# A minibinder against a PaaI family thioesterase

This site on a PaaI family thioesterase from Acetobacteraceae posed a mixed chemical problem. Much of it consisted of loops, in which aromatic rings and prolines lay among arginines and lysines, so a partner had to cover nonpolar surface while accommodating the charges beside it. All structures and binding effects described here were computed, not measured.

Target sequence: MNDIAPPERRFPDLKADHAIPPDLKAAGWKPVPARDYPAMIGPFLARRAGEGWEYAFQPEQRHLNIGGVVHGGMLMSFVDDVLGMTVWEAAGRKPVTTVQLNNHFIAPGKLGELITGRGEVLRATRSVVFIRGMLTQGDKVLTHADGVWKILGSA

Starting minibinder, 91 residues: DDDDEKYAEVLAVVEQHADAAFEEAKKNGGSATKTIEVTIAGKKATVQLTAVIYSYDDDDDDDDDDNRDIYLEVLYEDGDDDFFRFPYEDQ

The predicted pose of the binder on its target:
Amino acid sequence: MNDIAPPERRFPDLKADHAIPPDLKAAGWKPVPARDYPAMIGPFLARRAGEGWEYAFQPEQRHLNIGGVVHGGMLMSFVDDVLGMTVWEAAGRKPVTTVQLNNHFIAPGKLGELITGRGEVLRATRSVVFIRGMLTQGDKVLTHADGVWKILGSA
Amino acid sequence: DDDDEKYAEVLAVVEQHADAAFEEAKKNGGSATKTIEVTIAGKKATVQLTAVIYSYDDDDDDDDDDNRDIYLEVLYEDGDDDFFRFPYEDQ
């Protein structure tokens, strides 16, 4: 019997959301499923790195500024997600939000190699998390960042 | 295709467990994780399904506007993993 229940749930097409280039899959990268802003600027990738996670995106033409290098806002958006996902795991996957994000743009990002990022929690309290992170491309540090995240619903 | 079957099996886990996880998340500061032992793609797997409710404090009782997300981490017996994240609408 096909019960015509209300369409209570809308789930994305999981197959389409999981597609990544074969060479990246072979290197252990998995897509971070996303919607809204991260989906527009991504896809972002993740893989295990020791006891934590490493994140990445593939620079493409659409990520560049008028000067032909990766837009500083793209690097800032990516590091916000890198640190945010790191905080989320450290906070027991409670919802978190950015309170402060400080960036130093050290070298330009370019087409070619993946841009990768990692975060390191400096201190977690019941309601806030202090964190730092770094974006790299090959041997170059592109961005050093630090910030403060709030754990939502901490009561 | 084997990928199609895997995705259907993942969605079935979500359909079976998501409602209960969100009810628990409401009681637990906006987050709750269920651990489910299943078979996916012919492998034994442990699924961690995390329900997340984003509720910003604005003093209004406006839970209808809260965003809800589901995160799944699937850890297979061979050490491989998959993860998924997508919106959840309870209509």

In the starting model, the binder's first helix lay against target F11, L14 and K15. Its second strand covered target W88, R93 and P95, its third offered carboxylates to target arginines, and its fourth ran past target K30 and P33 toward F11. Each step mutated the best design so far, called the parent, and was judged against it.

Step 1. With Y56F, the predicted interaction was essentially undisturbed. The tyrosine, in a binder loop, rested against target T97 and L152, and phenylalanine did the same. The ring apparently supplied the contact with little help from its hydroxyl. The parent was retained.

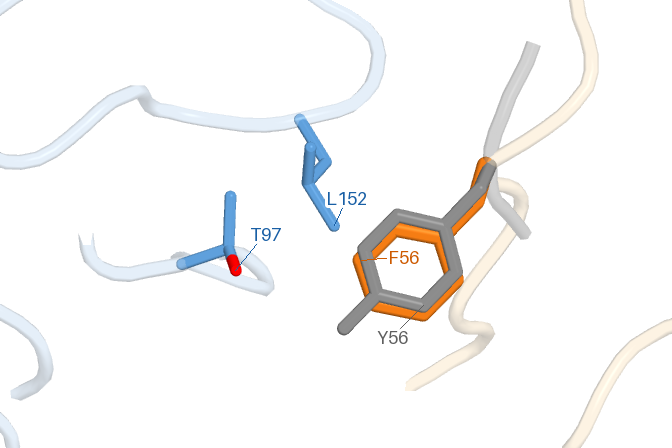
Y56F beside target T97 and L152, with the old side chain gray, the new one orange and target residues blue. The close-ups each come from a single predicted structure, whose polar contacts are dashed; the text follows the consensus of the predictions, so the two can differ.

Step 2. What Y7R did to modelled binding was leave it much as it was. On the first helix, tyrosine had leaned on target L14 and K15. Arginine instead lay against target D13, formed a salt bridge with it and hydrogen-bonded to the backbone of target L14. The polar contacts seemed a fair exchange for the aromatic ones, and the mutation was not kept.

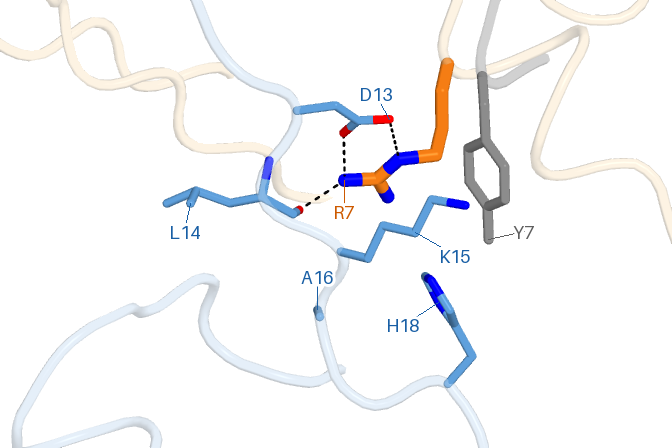
Y7R with target D13, L14, K15, A16 and H18.

Step 3. When it came to S31R, predicted binding got worse. This first-strand serine had hydrogen-bonded to the backbone of target R93 while touching K94; arginine met target P95 instead. Nearby, binder T50 lost its hold on target R93 and contacted W88, while binder T33 and Q48 came against that arginine. The long side chain probably could not fit where a short hydroxyl had reached the backbone, forcing the surfaces to resettle. Serine stayed.

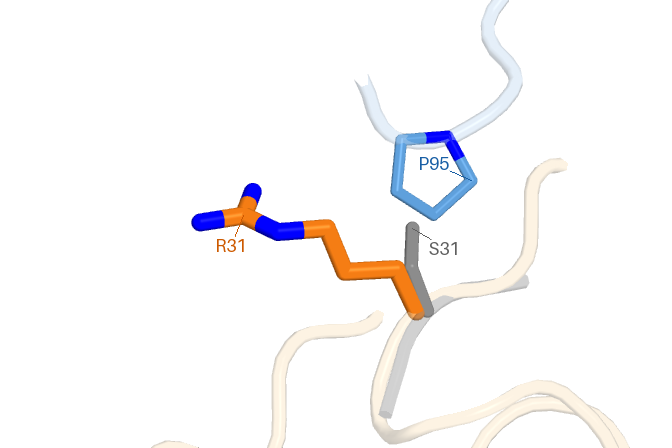
S31R near target P95, with the old binder laid onto the new pose.

Step 4. V52L was tried, and binding held steady in the model. Both side chains reached from the second strand to target W88 and P95. With leucine, binder T50 lost its hydrogen bond to target R93, while binder Y54 and P87 gained contact with target L152 and P12, respectively. The patch appeared to accept an extra carbon without rewarding it, and the parent stood.

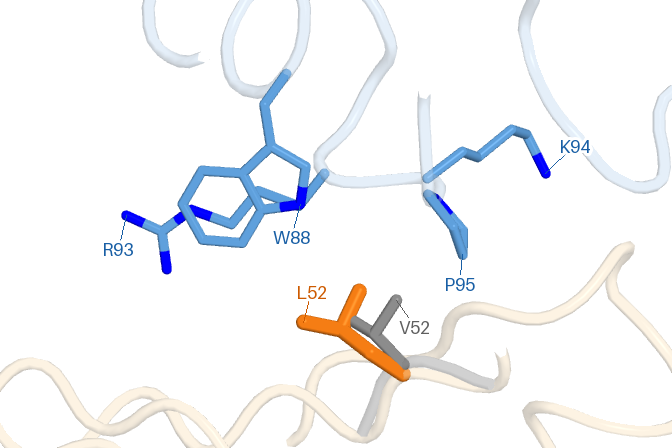
V52L with target W88, R93, K94 and P95.

Step 5. For R85G, the computed verdict was stabilizing. The fourth-strand arginine had lain against target P33, which glycine only grazed, and binder D82 gained a hydrogen bond to target H18. Removing the side chain may have let the strand settle more comfortably, or relieved repulsion from a basic surface. A residue can touch the target and still cost more than it contributes. This design became the parent.

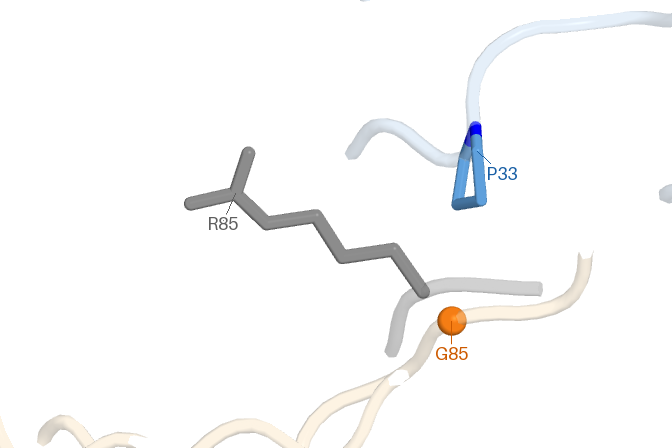
R85G beside target P33.

Step 6. Owing to D90P, the predicted interaction was reinforced. Neither residue, in the binder's terminal loop, touched the target consistently, so direct contacts did not explain the result. Elsewhere, binder D57 gained a salt bridge to target K150. Proline restricts backbone rotation and might have steadied the tail, though that remained conjecture. D90P was carried forward alongside R85G.

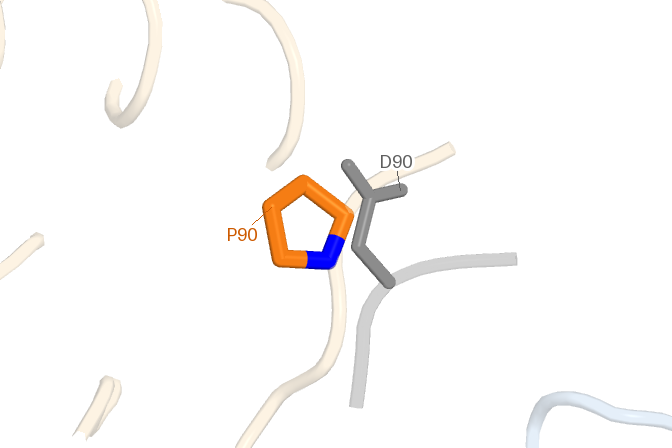
D90P, with no target residue near enough to be drawn.

Step 7. What E15N and D82K together did to predicted binding was weaken it. On the helix, asparagine preserved the glutamate's contact with target F11. On the fourth strand, aspartate had by now only brushed target H18 and K30, and lysine placed a positive charge near target K25. The backbone hydrogen bond from binder N28 to target K94 disappeared, as did the bridge from binder D57 to target K150. Repulsion was a plausible cause, but the pairing left neither mutation isolated. Both were discarded.

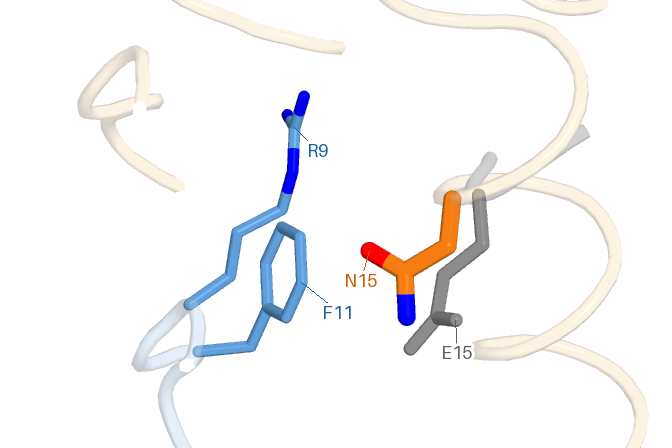
E15N with target R9 and F11.

Step 8. As for D82H, modelled binding got worse. Histidine gave up the aspartate's faint contacts with target H18 and K30 and found no lasting partner. Binder N28 again lost its hydrogen bond to target K94. Since both replacements at position 82 removed an acid, negative charge there may have helped near the target's lysines, even without a close salt bridge. Aspartate was retained.

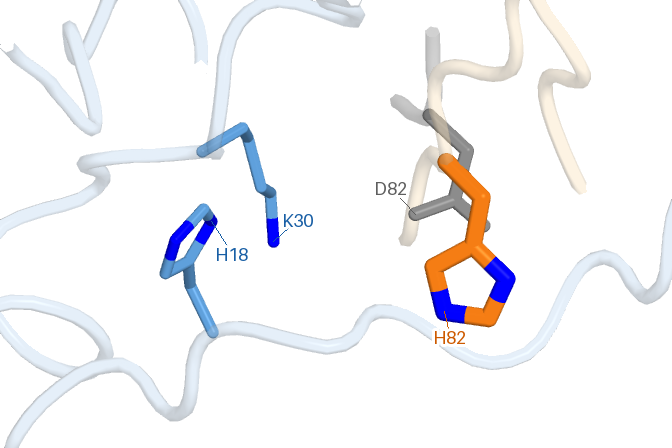
D82H with target H18 and K30.

Step 9. D57Y was tried, and predicted binding remained about level. The loop aspartate's salt bridge to target K150 vanished, and tyrosine made no persistent contact in its place. That bridge was probably worth little, as is common when water competes for the charges, which also made it an unlikely explanation for step 6. The parent was unchanged.

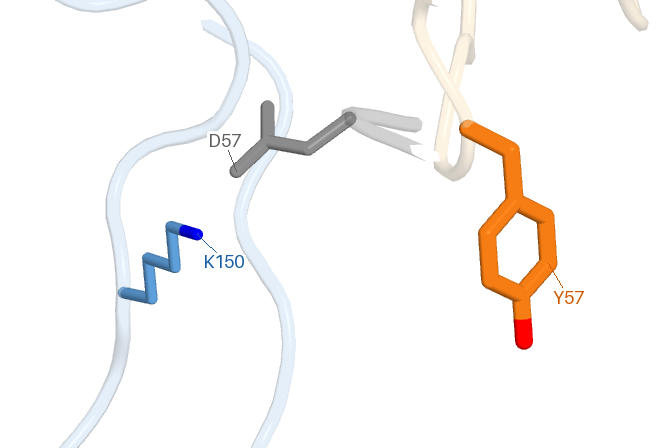
D57Y with target K150.

Step 10. The computed verdict on G85W was strongly destabilizing. Where glycine had skimmed target P33, tryptophan spread across target L14, P33, A34 and R35. Although the helix gained some contacts, binder D69 lost its salt bridge to target R35, binder L11 its contact with target L14, and binder Q48 its hydrogen bond to target R93. Glycine had now outperformed both arginine and tryptophan, suggesting that bulk here disturbed the fit of the wider interface. Glycine stayed.

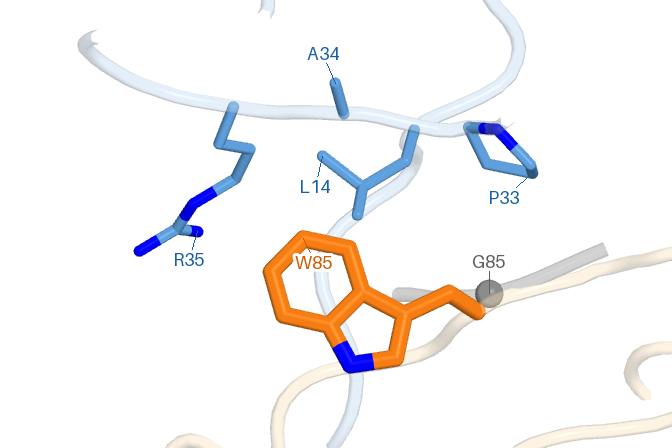
G85W with target L14, P33, A34 and R35.

Step 11. Because of Q91W, the modelled interaction was undermined. The binder's terminal glutamine had no regular partner, whereas tryptophan lay against target P7 and R9. The added contact did not account for the decline; perhaps holding two mobile chain segments together cost more than it returned. The mutation was dropped.

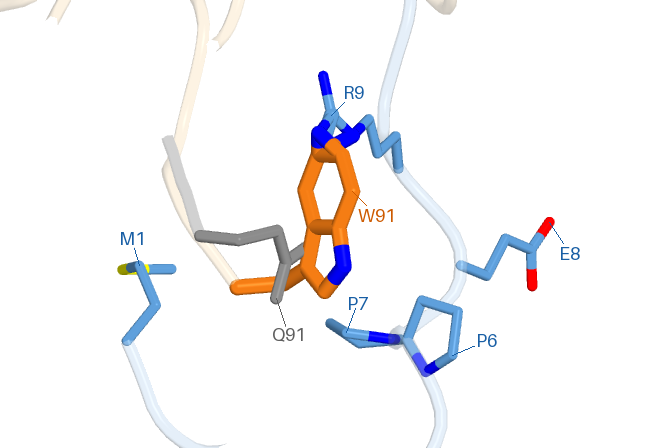
Q91W with target M1, P6, P7, E8 and R9.

Step 12. Q48R left predicted binding about as it was. The binder's second-strand glutamine had hydrogen-bonded to target R93, and arginine replaced that bond with a close approach of like charges. The contacts alone would have suggested a penalty. Target E89, also nearby, may have offset it, or water may have screened the charges. The parent was kept.

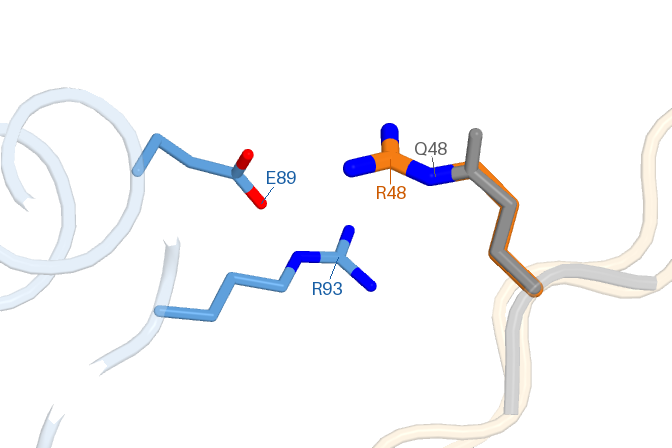
Q48R with target E89 and R93.

Step 13. When it came to D4E, computed binding stayed roughly where it was. Aspartate on the first helix had formed a salt bridge with target K15, which the longer glutamate did not maintain. Binder Y88 gained contact with target R9, while binder V14 and D57 parted from target F11 and K150, respectively. As in step 9, an ion pair seemed dispensable. The mutation was not adopted.

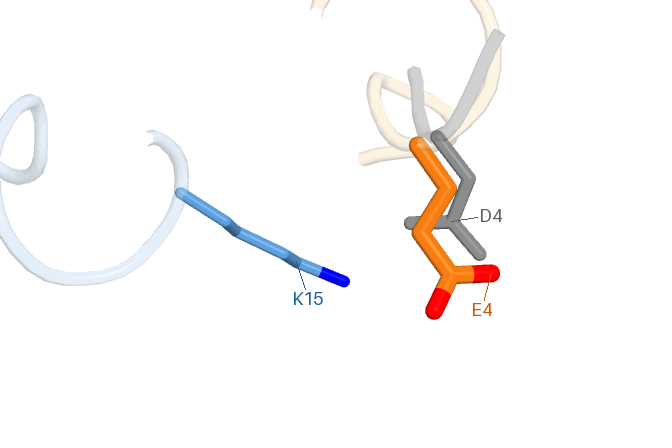
D4E with target K15.

Step 14. L11K was tried, and binding held steady according to the model. Leucine on the first helix touched target F11 and L14, and lysine preserved those contacts. Its methylene chain presumably stood in for leucine while its charged tip remained hydrated, a common arrangement at the edge of a nonpolar patch. Leucine remained in the parent.

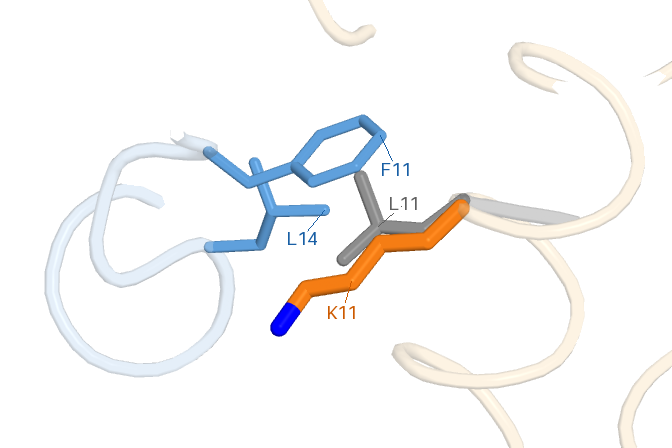
L11K with target F11 and L14.

Step 15. For F83L and P87L together, the predicted verdict was stabilizing. Both lay on the fourth strand. Binder L83 kept the phenylalanine's contacts with target K30 and P33 but no longer reached W53. Binder P87 had rested on target R35, whereas L87 lay against target P12 and L14 and formed a main-chain hydrogen bond with the backbone of P12. The helix contacts also shifted, leaving target K15 and bringing binder A18 against target F11. Proline lacks an amide hydrogen, so its replacement could have allowed the strand to pair with the target loop, but neither mutation was tested alone. Both were carried forward.

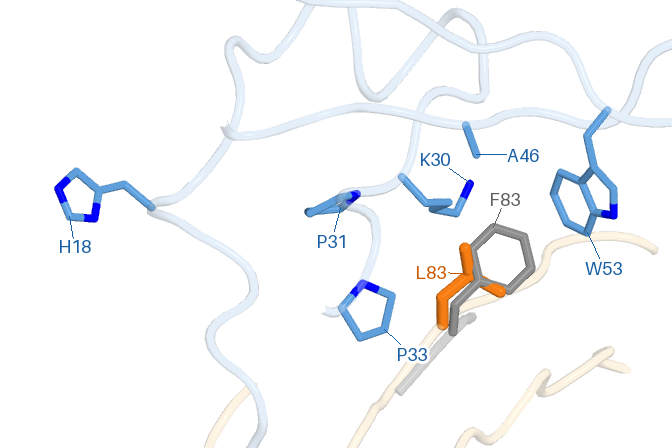
F83L with target H18, K30, P31, P33, A46 and W53.

Step 16. With S55N, the computed interaction was largely undisturbed. Serine and asparagine in this binder loop each made only glancing contact with target L152. The position seemed too peripheral for an exchange of small polar residues to matter, and serine stayed.

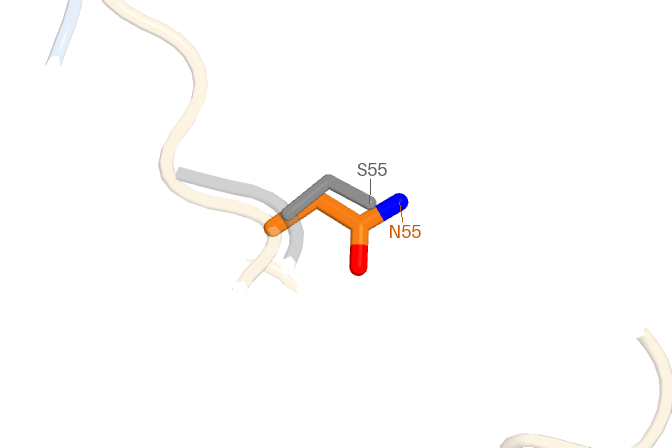
S55N, with no target residue close enough to appear.

Step 17. What T33N did to predicted binding was leave it about the same. The first-strand threonine had scarcely reached target R93. Asparagine hydrogen-bonded to the backbone of target G92, but binder Q48 lost its bond to target R93. The gain and loss may have cancelled, and the parent was retained.

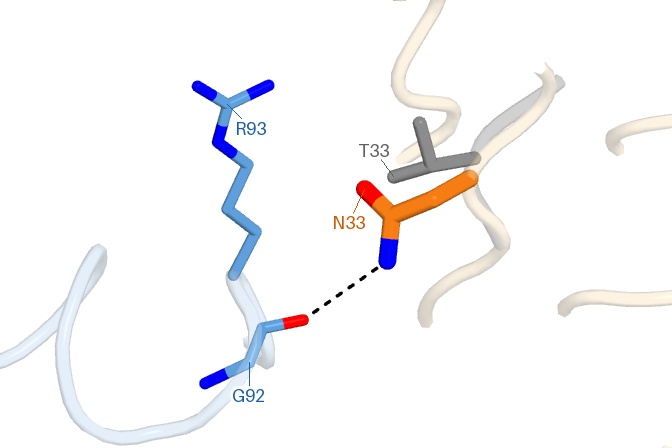
T33N with target G92 and R93.

The best design overall was the one from step 15, carrying F83L, R85G, P87L and D90P. It was predicted to bind far better than the starting design, and its interface was modelled with confidence.

Final sequence: DDDDEKYAEVLAVVEQHADAAFEEAKKNGGSATKTIEVTIAGKKATVQLTAVIYSYDDDDDDDDDDNRDIYLEVLYEDGDDDLFGFLYEPQ

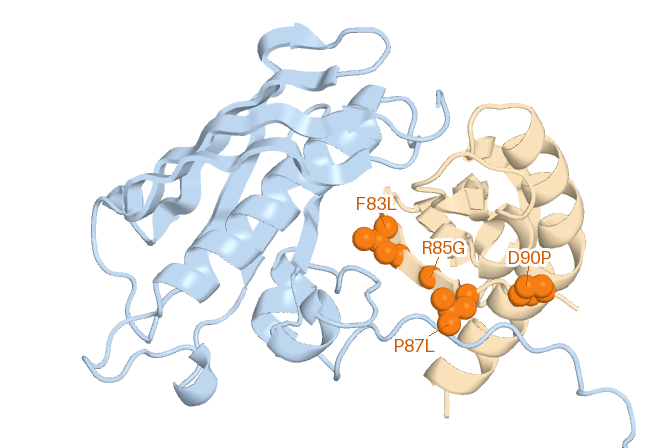
The final complex, with the target pale blue, the binder pale orange and side chains that differ from the start as orange spheres.

The predictions favored a binder whose fourth strand could lie along the target's N-terminal loop, backbone to backbone. In the final model, binder G85 hydrogen-bonded in this way to target L14, and binder L87 to target P12. The preferred binder residues in this region were glycine at 85, leucines at 83 and 87 taken as a pair, aspartate at 82 and proline in the tail at 90.

Around that strand, binder L11, V14, A18, F86 and Y88 supplied aliphatic and aromatic surface to target F11. Binder V52, Y54, Y56 and Y71 covered the region of target W88, P95 and L152, with valine or leucine serving at 52 and tyrosine or phenylalanine at 56. The small hydroxyl residues S31 and T50 of the binder hydrogen-bonded to target R93. Binder acids met the target's bases, D69 pairing with R35, E73 with R48 and R93, and D80 and D81 with K30, although these acids were never mutated to test their worth.

The predictions disfavored bulk at binder position 85 most strongly, and also argued against arginine at 31, loss of the acid at 82 and tryptophan at 91. Exchanging peripheral polar contacts made little difference. On the whole, they favored room for the backbones to meet over additional side-chain contact.